A helical minibinder against a bacterial Rrf2 family regulator

A methionine on one helix of the target, a bacterial Rrf2 family transcriptional regulator, formed a meeting point for both helices of a 64-residue minibinder. Its flexible, nonpolar side chain belonged to a long hydrophobic surface bordered by charged and polar groups. All structures described here were modeled, and every effect on binding is a prediction drawn from them rather than a measurement.

Target sequence: MSVLFSRQCEYALQAVLYLALKPEGVKTSIRDLAKRIQIPHHFLAKILQQLVYKGMLVSQKGPAGGFALAKQPKAITLYNIVEAIDGVEFTTNCLLGFPECSGKNPCAVHDTWGSMRDELKSVLMNKNVAQMAKEMRKPEYKAISG

Starting binder: MSEEEFEEEMAEAWRRFQEEVRRLLRRGASDGDMRRAARRFMDRQLTAMARMVASSLFRRRRRS

Predicted starting complex, target first:
Amino acid sequence: MSVLFSRQCEYALQAVLYLALKPEGVKTSIRDLAKRIQIPHHFLAKILQQLVYKGMLVSQKGPAGGFALAKQPKAITLYNIVEAIDGVEFTTNCLLGFPECSGKNPCAVHDTWGSMRDELKSVLMNKNVAQMAKEMRKPEYKAISG
Amino acid sequence: MSEEEFEEEMAEAWRRFQEEVRRLLRRGASDGDMRRAARRFMDRQLTAMARMVASSLFRRRRRS
């Protein structure tokens, strides 16, 4: 589990990225997604509905239904997904949980955190789902996991 | 990629980031150095996530 992303946001990113690897137009059931990402169905359902409300996914009800990207993968930034789930710019508190942050030198850490947060946000805003999908298809991703 | 391996990569990325930031703060490093540390952290996390998702997809051996 990532310390930076909420658990909901982490699952949302994984779900969107998985869907981006499916052929265009293919709907994936919540059961299949939950098995592939290994998360509880009810938790995933809430996340997917939020992504539908925010225009990143489409859903179709019924036995042949499921979820797919609502837009071209290139049109969905990673930041769009984070914002859709967490709603704020990583909240302004010291998310990183450094023991030294807790009052040792709060002003210096706040300035430094602001710069680091802005960089993290910039990375998310400048990466889209298509770029991630291209990365995920590279054979080296199996070899680099060590 | 197993769930255990994924969690370990995320934890390692976090640990490296904390260590790097602590070193930079002790030395009075620039905002640029701090931003580069944050970028390395995010890149490691996104890479781990991509590997996790890719391994889910490439487990299609049953389709032959």
């Amino acid at each position: 589990m990532s310390v930076l992303f909420s658990r909901q946001c982490e699952y949302a990113l994984q779900a969107v990225l998985y869907l981006a690897l499916k052929p265009e137009g293919v709907k994936t059931s919540i059961r299949d997604l939950a098995k592939r990402i290994q998360i509880p169905h009810h938790f995933l359902a809430k996340i997917l509905q939020q992504l539908v409300y925010k225009g990143m996914l489409v859903s179709q009800k019924g036995p042949a239904g499921g979820f797919a990207l609502a837009k071209q993968p290139k049109a969905i930034t990673l930041y769009n997904i984070v914002e859709a789930i967490d709603g704020v710019e990583f909240t302004t508190n010291c998310l990183l949980g450094f023991p030294e942050c807790s009052g040792k030198n709060p002003c210096a850490v706040h300035d430094t955190w602001g710069s680091m947060r802005d960089e993290l946000k910039s990375v998310l805003m400048n990466k889209n789902v298509a770029q991630m999908a291209k990365e995920m298809r590279k054979p080296e991703y199996k070899a680099i996991s060590g | 990629m197993s769930e255990e391996e994924f969690e370990e990569e995320m934890a390692e990325a976090w640990r490296r980031f904390q260590e790097e930031v602590r070193r930079l703060l002790r030395r009075g490093a620039s905002d640029g150095d701090m931003r580069r540390a944050a970028r390395r952290f995010m890149d490691r996390q996104l890479t781990a996530m991509a590997r996790m998702v890719a391994s889910s997809l490439f487990r299609r051996r049953r389709r032959s």

That methionine, target M116, lay against binder F17 and V21 from the first helix and M34 and A38 from the second. Farther along the second helix, binder M42 sat among target L4, F5, L120, V123 and L124, and the helix ended near target Y18, L21 and R36. Each variant was built on the best design so far, the incumbent, and compared with it.

L57Y, near the end of the binder's second helix, was computed to be favorable. The leucine had touched only target L21. Tyrosine kept that contact, extended to Y18 and K22, and hydrogen-bonded to the L21 backbone, while its own backbone bonded to target R36. A broad ring with a polar tip probably suited this partly polar edge of the site. The variant became the incumbent.

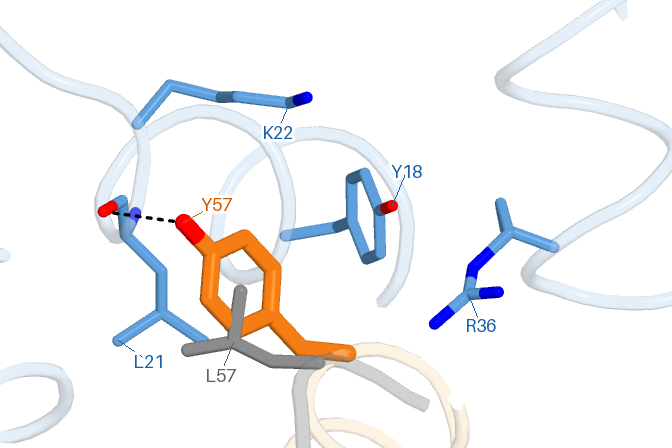
Binder L57Y, with the old side chain in gray, the new one in orange and target Y18, L21, K22 and R36 in blue. Each close-up shows one of several predicted models, with close polar atoms joined by dashes; some don't hold up in repeat predictions, and the text doesn't count them.

R35Q, in the second helix, left computed binding about the same. Glutamine still lay against target S115 and E119, but exchanged arginine's salt bridge with E119 for a hydrogen bond to S115, which binder D31 ceased to bond. The polar gains and losses may have balanced, and the mutation was not kept.

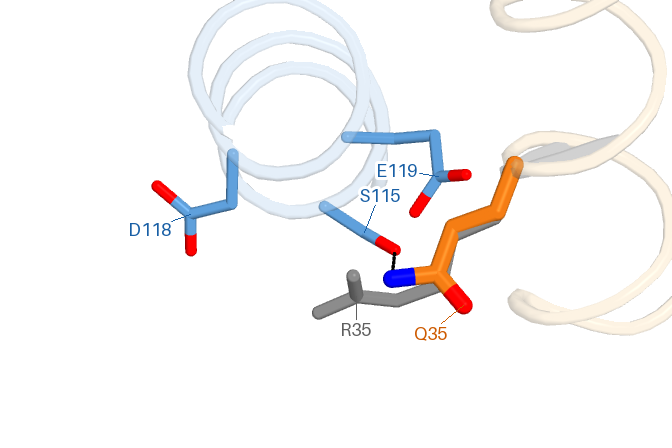
Binder R35Q beside target S115, D118 and E119.

L46Y, midway along the second helix, scored far below the incumbent. Tyrosine retained leucine's contacts with target L78 and K127, reached M132 and hydrogen-bonded to E135, while binder S56 lost touch with target I37. The added contacts do not explain so large a drop, though the ring may have been too bulky for the helix to seat well. Leucine stayed.

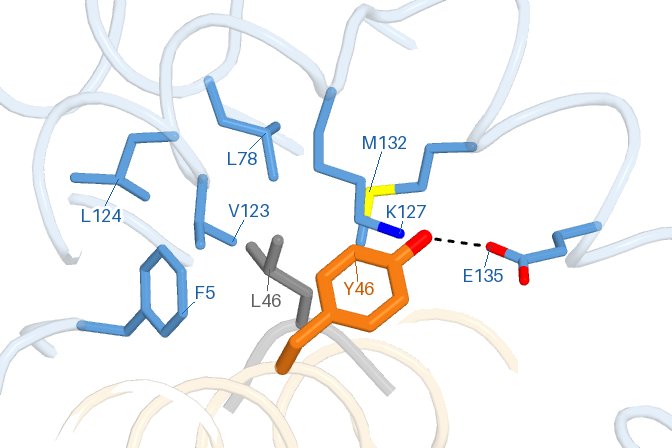
Binder L46Y among target L78, K127, M132 and E135.

With F17I in its first helix, the binder was predicted to bind more weakly. Both side chains rested on target M116, and new contacts appeared elsewhere, including one between binder L25 and target T112. The cause was therefore unclear. A flat ring may cover a methionine better than a branched isoleucine can, and F17 was retained.

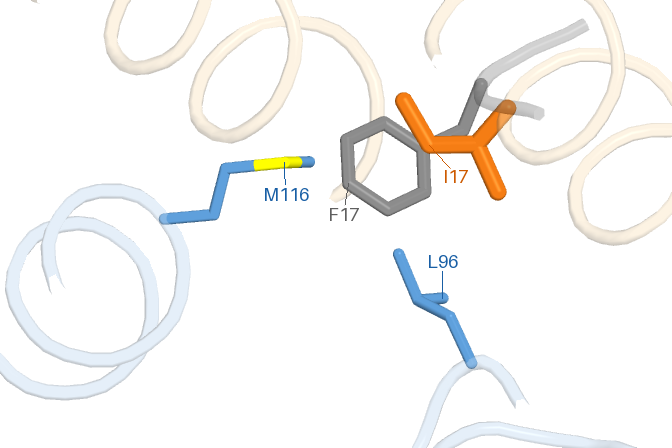
Binder F17I near target L96 and M116.

A50H and R51L, neighbors in the second helix, together ranked far worse and were discarded. Both positions still touched target Y141, and histidine added a contact with M132 and a hydrogen bond to E135. Along the helix, however, binder R39, M49 and V53 lost their packing against target E119, Q14 and Y18, respectively. The larger residue at position 50 might have displaced the helix, but neither mutation was tested alone.

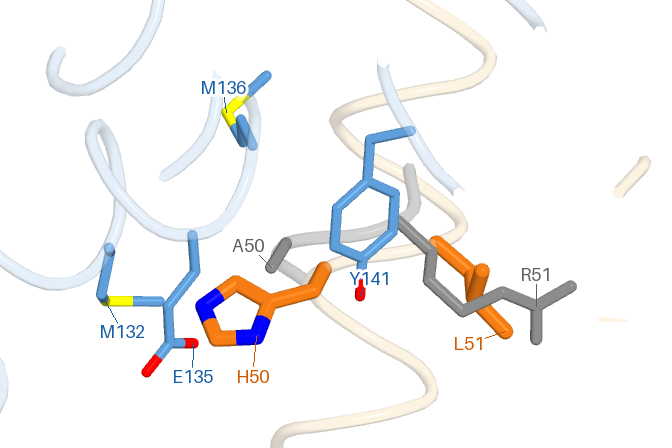
Binder A50H and R51L with target M132, E135, M136 and Y141.

R22K, in the first helix, scored about level with the incumbent. Arginine had formed a salt bridge with target E100, whereas lysine leaned against P99. That ion pair apparently contributed little, as is common where water competes for the charges, and the incumbent stood.

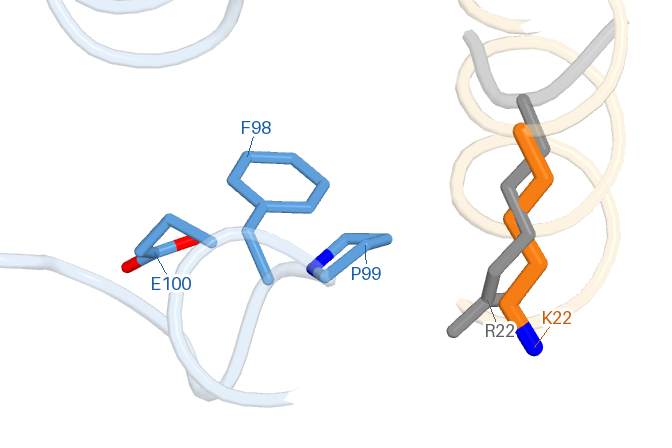
Binder R22K beside target F98, P99 and E100.

Combining E7K in the first helix with R39A in the second was computed to be roughly neutral. Binder E7 had been close to the like charge of target E10, and lysine found no lasting partner. Alanine at position 39 still touched target E119 but gave up the salt bridge to it and the contact with V123. Relief of repulsion could have offset those losses, or both changes may have mattered little. Neither was kept.

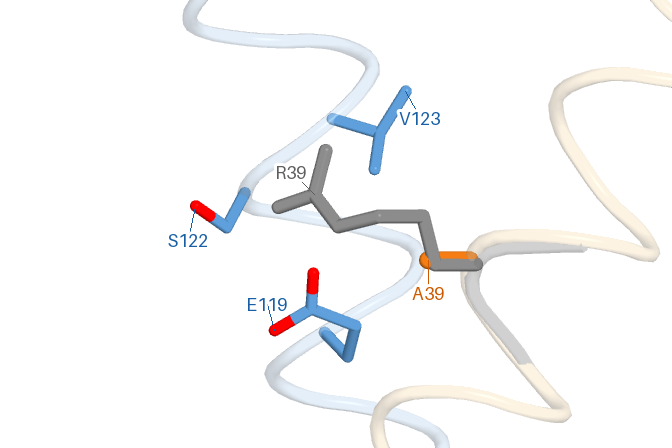
Binder R39A with target E119, S122 and V123.

M49L, in the second helix, ranked about the same and was not adopted. Methionine had touched target E10, L13 and Q14, while leucine settled against L13 and L17. The position seemed to accept either of these similarly sized nonpolar side chains.

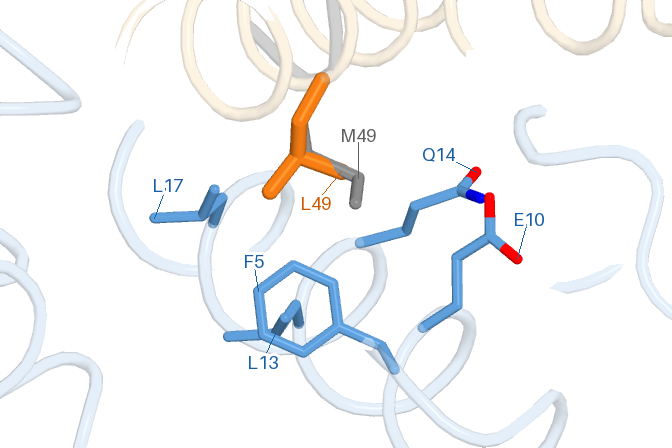
Binder M49L among target E10, L13, Q14 and L17.

When E3Q in the first helix was paired with F41V in the second, computed binding went up. Glutamate had only grazed target Q38. Glutamine lay against it and hydrogen-bonded to target Q14 and the I37 backbone, plausibly because an amide can donate hydrogen bonds where a carboxylate cannot. Valine gave up phenylalanine's contact with target L4 and merely brushed L120, but binder W14 and M10 gained contacts with target L4 and F5, respectively, perhaps using the freed space. The credit could not be divided, and both mutations joined L57Y in the new incumbent.

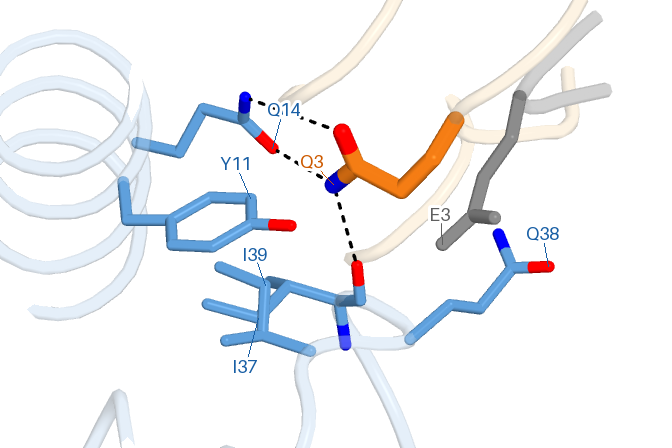
Binder E3Q beside target Q14, I37 and Q38.

W14F, in the first helix, made no clear difference to predicted binding. Tryptophan had touched target S2, L4, L95 and L96 and hydrogen-bonded to the S2 backbone. Phenylalanine, which lacks the ring nitrogen needed for that bond, lay against V3, L4 and F98. A smaller aromatic residue appeared adequate between these target loops, but W14 stayed.

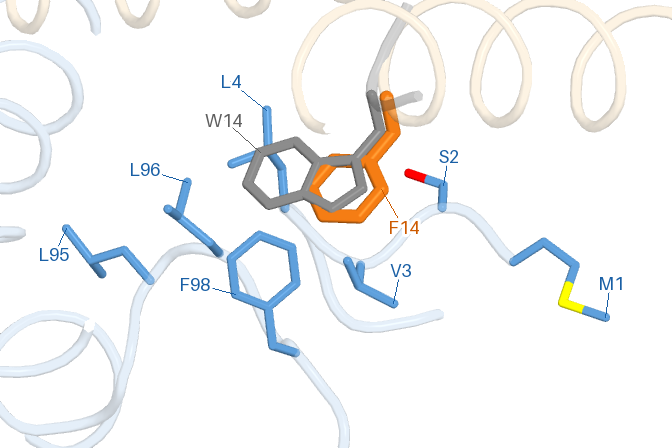
Binder W14F among target S2, V3, L4, L95, L96 and F98.

F58Y and R59G, where the second helix gave way to the binder's tail, scored on a par with the incumbent. Tyrosine kept the contact with target K142 but not that with R137. Glycine removed a positive charge near target R36 and retained a backbone hydrogen bond to it, although another bond to that residue was lost. These may have been small or offsetting changes, and neither was carried forward.

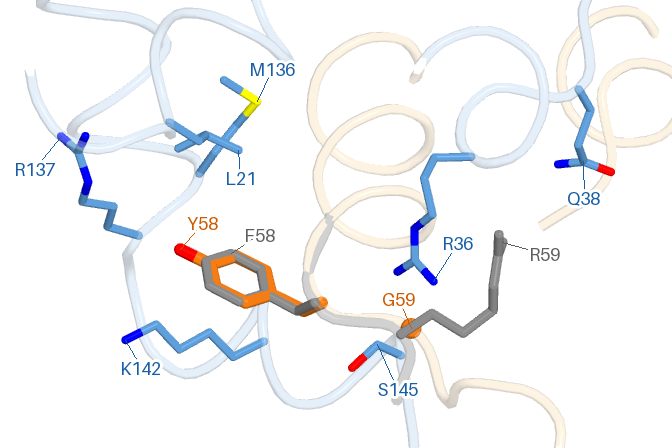
Binder F58Y and R59G with target R36, R137 and K142.

F58Y alone also ranked about the same, leaving the incumbent in place. Again the ring touched target K142 and lost R137. The added hydroxyl found no hydrogen-bonding partner on the target, which may be why it offered no advantage.

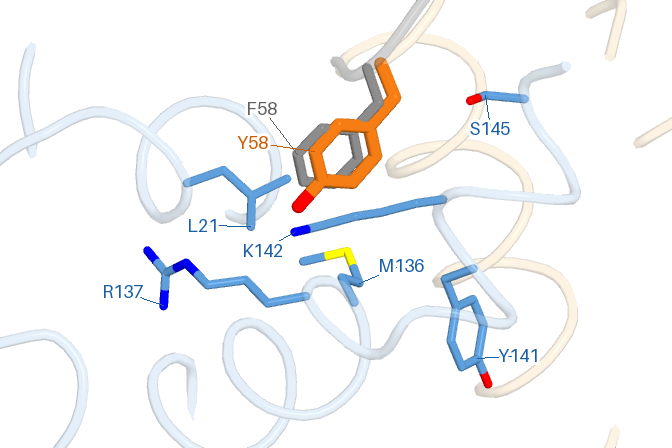
Binder F58Y near target R137, K142 and S145.

The pairing of W14F with R59G left computed binding essentially unchanged. Phenylalanine touched target S2, V3, L4 and L95 without tryptophan's hydrogen bond, and this time glycine had no persistent contact with the target. The hydrogen bonds made by binder W14 and R59 thus seemed dispensable, although the variant was not adopted.

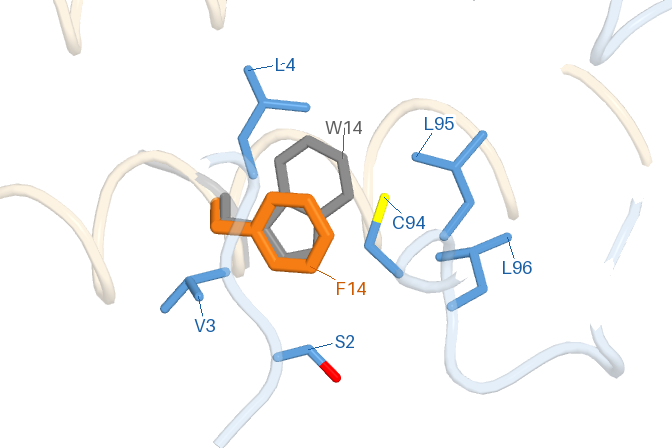
Binder W14F with target S2, V3, L4 and L95.

R61D, a charge reversal in the tail, was computed to be neither favorable nor unfavorable. Arginine had sat near the like charge of target R36, and aspartate formed a salt bridge with it. An ion pair on a presumably mobile, exposed tail may barely repay the cost of ordering and desolvating it. The incumbent was retained.

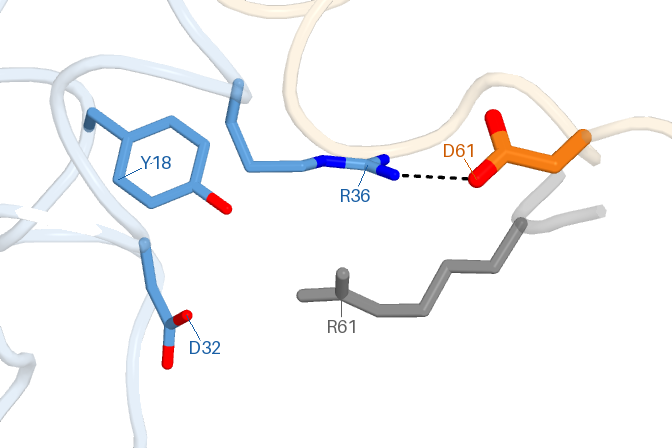
Binder R61D near target Y18, D32 and R36.

S56Q, late in the second helix, scored about the same and was set aside. Glutamine preserved serine's packing against target Y18 and I37 and added a hydrogen bond to Q14. Meanwhile, the target R36 backbone lost its bonds from binder positions 56 and 59, so the new bond may only have compensated for old ones.

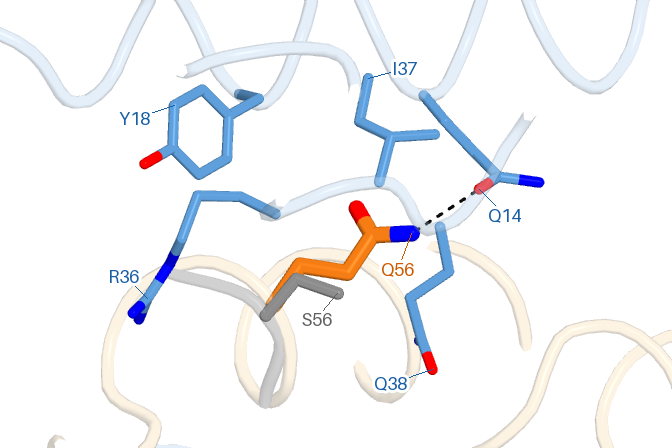
Binder S56Q among target Q14, Y18, R36 and I37.

With M42Y in the second helix, computed binding went down. Methionine had reached target L4, F5, L120, V123 and L124, whereas tyrosine touched only L120 and V123. Hydrogen bonds from binder W14 to target S2 and from binder D31 to target S115 also disappeared. A rigid, polar-tipped ring probably could not follow this hydrophobic pocket as a flexible chain did, and M42 remained.

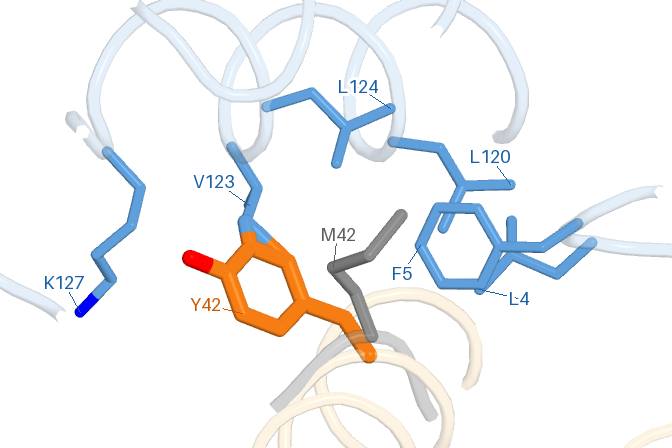
Binder M42Y among target L4, F5, L120, V123 and L124.

R35Y and F58T, toward opposite ends of the second helix, ranked worse as a pair. Tyrosine hydrogen-bonded to target S115 and touched M116 but forfeited the salt bridge with E119. Threonine replaced phenylalanine's packing against target R137 and K142 with a hydrogen bond to S145. Since R35Q had lost the same bridge without evident cost, the new bulk at position 35 or the missing ring at 58 seemed likelier causes, though neither was isolated. Both mutations were dropped.

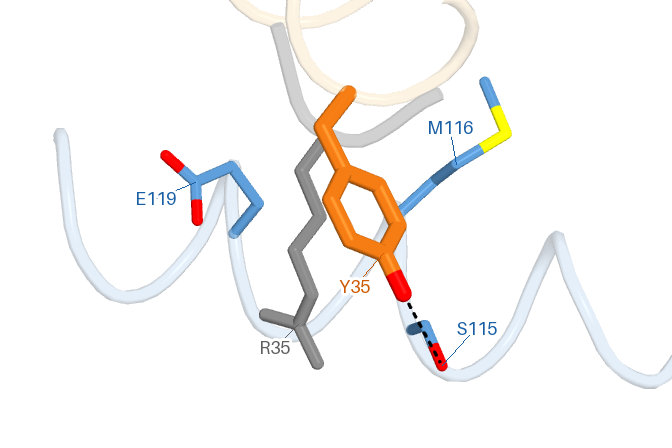
Binder R35Y beside target S115, M116 and E119.

Q45S and S56A, both in the second helix, gave a variant predicted to bind about as tightly as the incumbent. Serine only skimmed target L4, on which glutamine had rested. Alanine kept the contacts with target Y18 and I37 but lost a hydrogen bond to the R36 backbone. New packing of binder M49 against target F5 and L17 may have compensated, and the incumbent was unchanged.

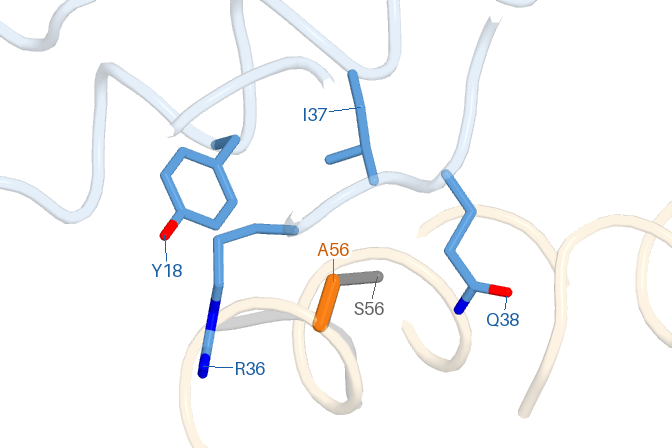
Binder S56A with target Y18, R36 and I37.

The best design overall carried E3Q, F41V and L57Y. It ranked far better than the starting binder, and its interface was predicted with confidence.

Final binder: MSQEEFEEEMAEAWRRFQEEVRRLLRRGASDGDMRRAARRVMDRQLTAMARMVASSYFRRRRRS

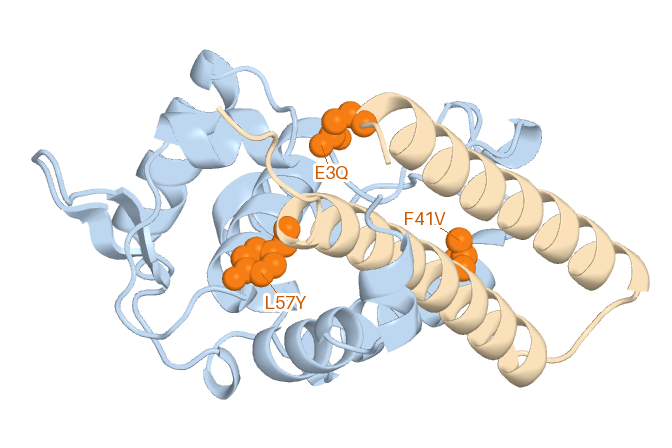
The whole final complex, with the target in pale blue, the binder in pale orange and the side chains changed by E3Q, F41V and L57Y as orange spheres.

Taken together, the predictions favored a binder that covered the target's hydrophobic surface with closely fitting nonpolar side chains. That meant a flexible methionine at binder position 42 for the pocket around target F5 and L120, phenylalanine rather than isoleucine at 17 against target M116, and leucine at 46 beside target L78. Either tryptophan or phenylalanine served at binder position 14, and either methionine or leucine at 49. At the edge of the site they favored side chains that combined packing with hydrogen bonds to the target backbone: tyrosine at 57 by target L21, and glutamine at 3 by target I37, the latter assessed only together with valine at 41.

The predictions were largely indifferent to the charge changes tried in the tail and to exchanges of one polar contact for another at binder positions 35 and 56. They weighed against tyrosine at 42 or 46, against A50H with R51L, and against R35Y with F58T. In the middle of the second helix, they favored keeping the existing fit over introducing a large ring, even one that brought a new hydrogen bond.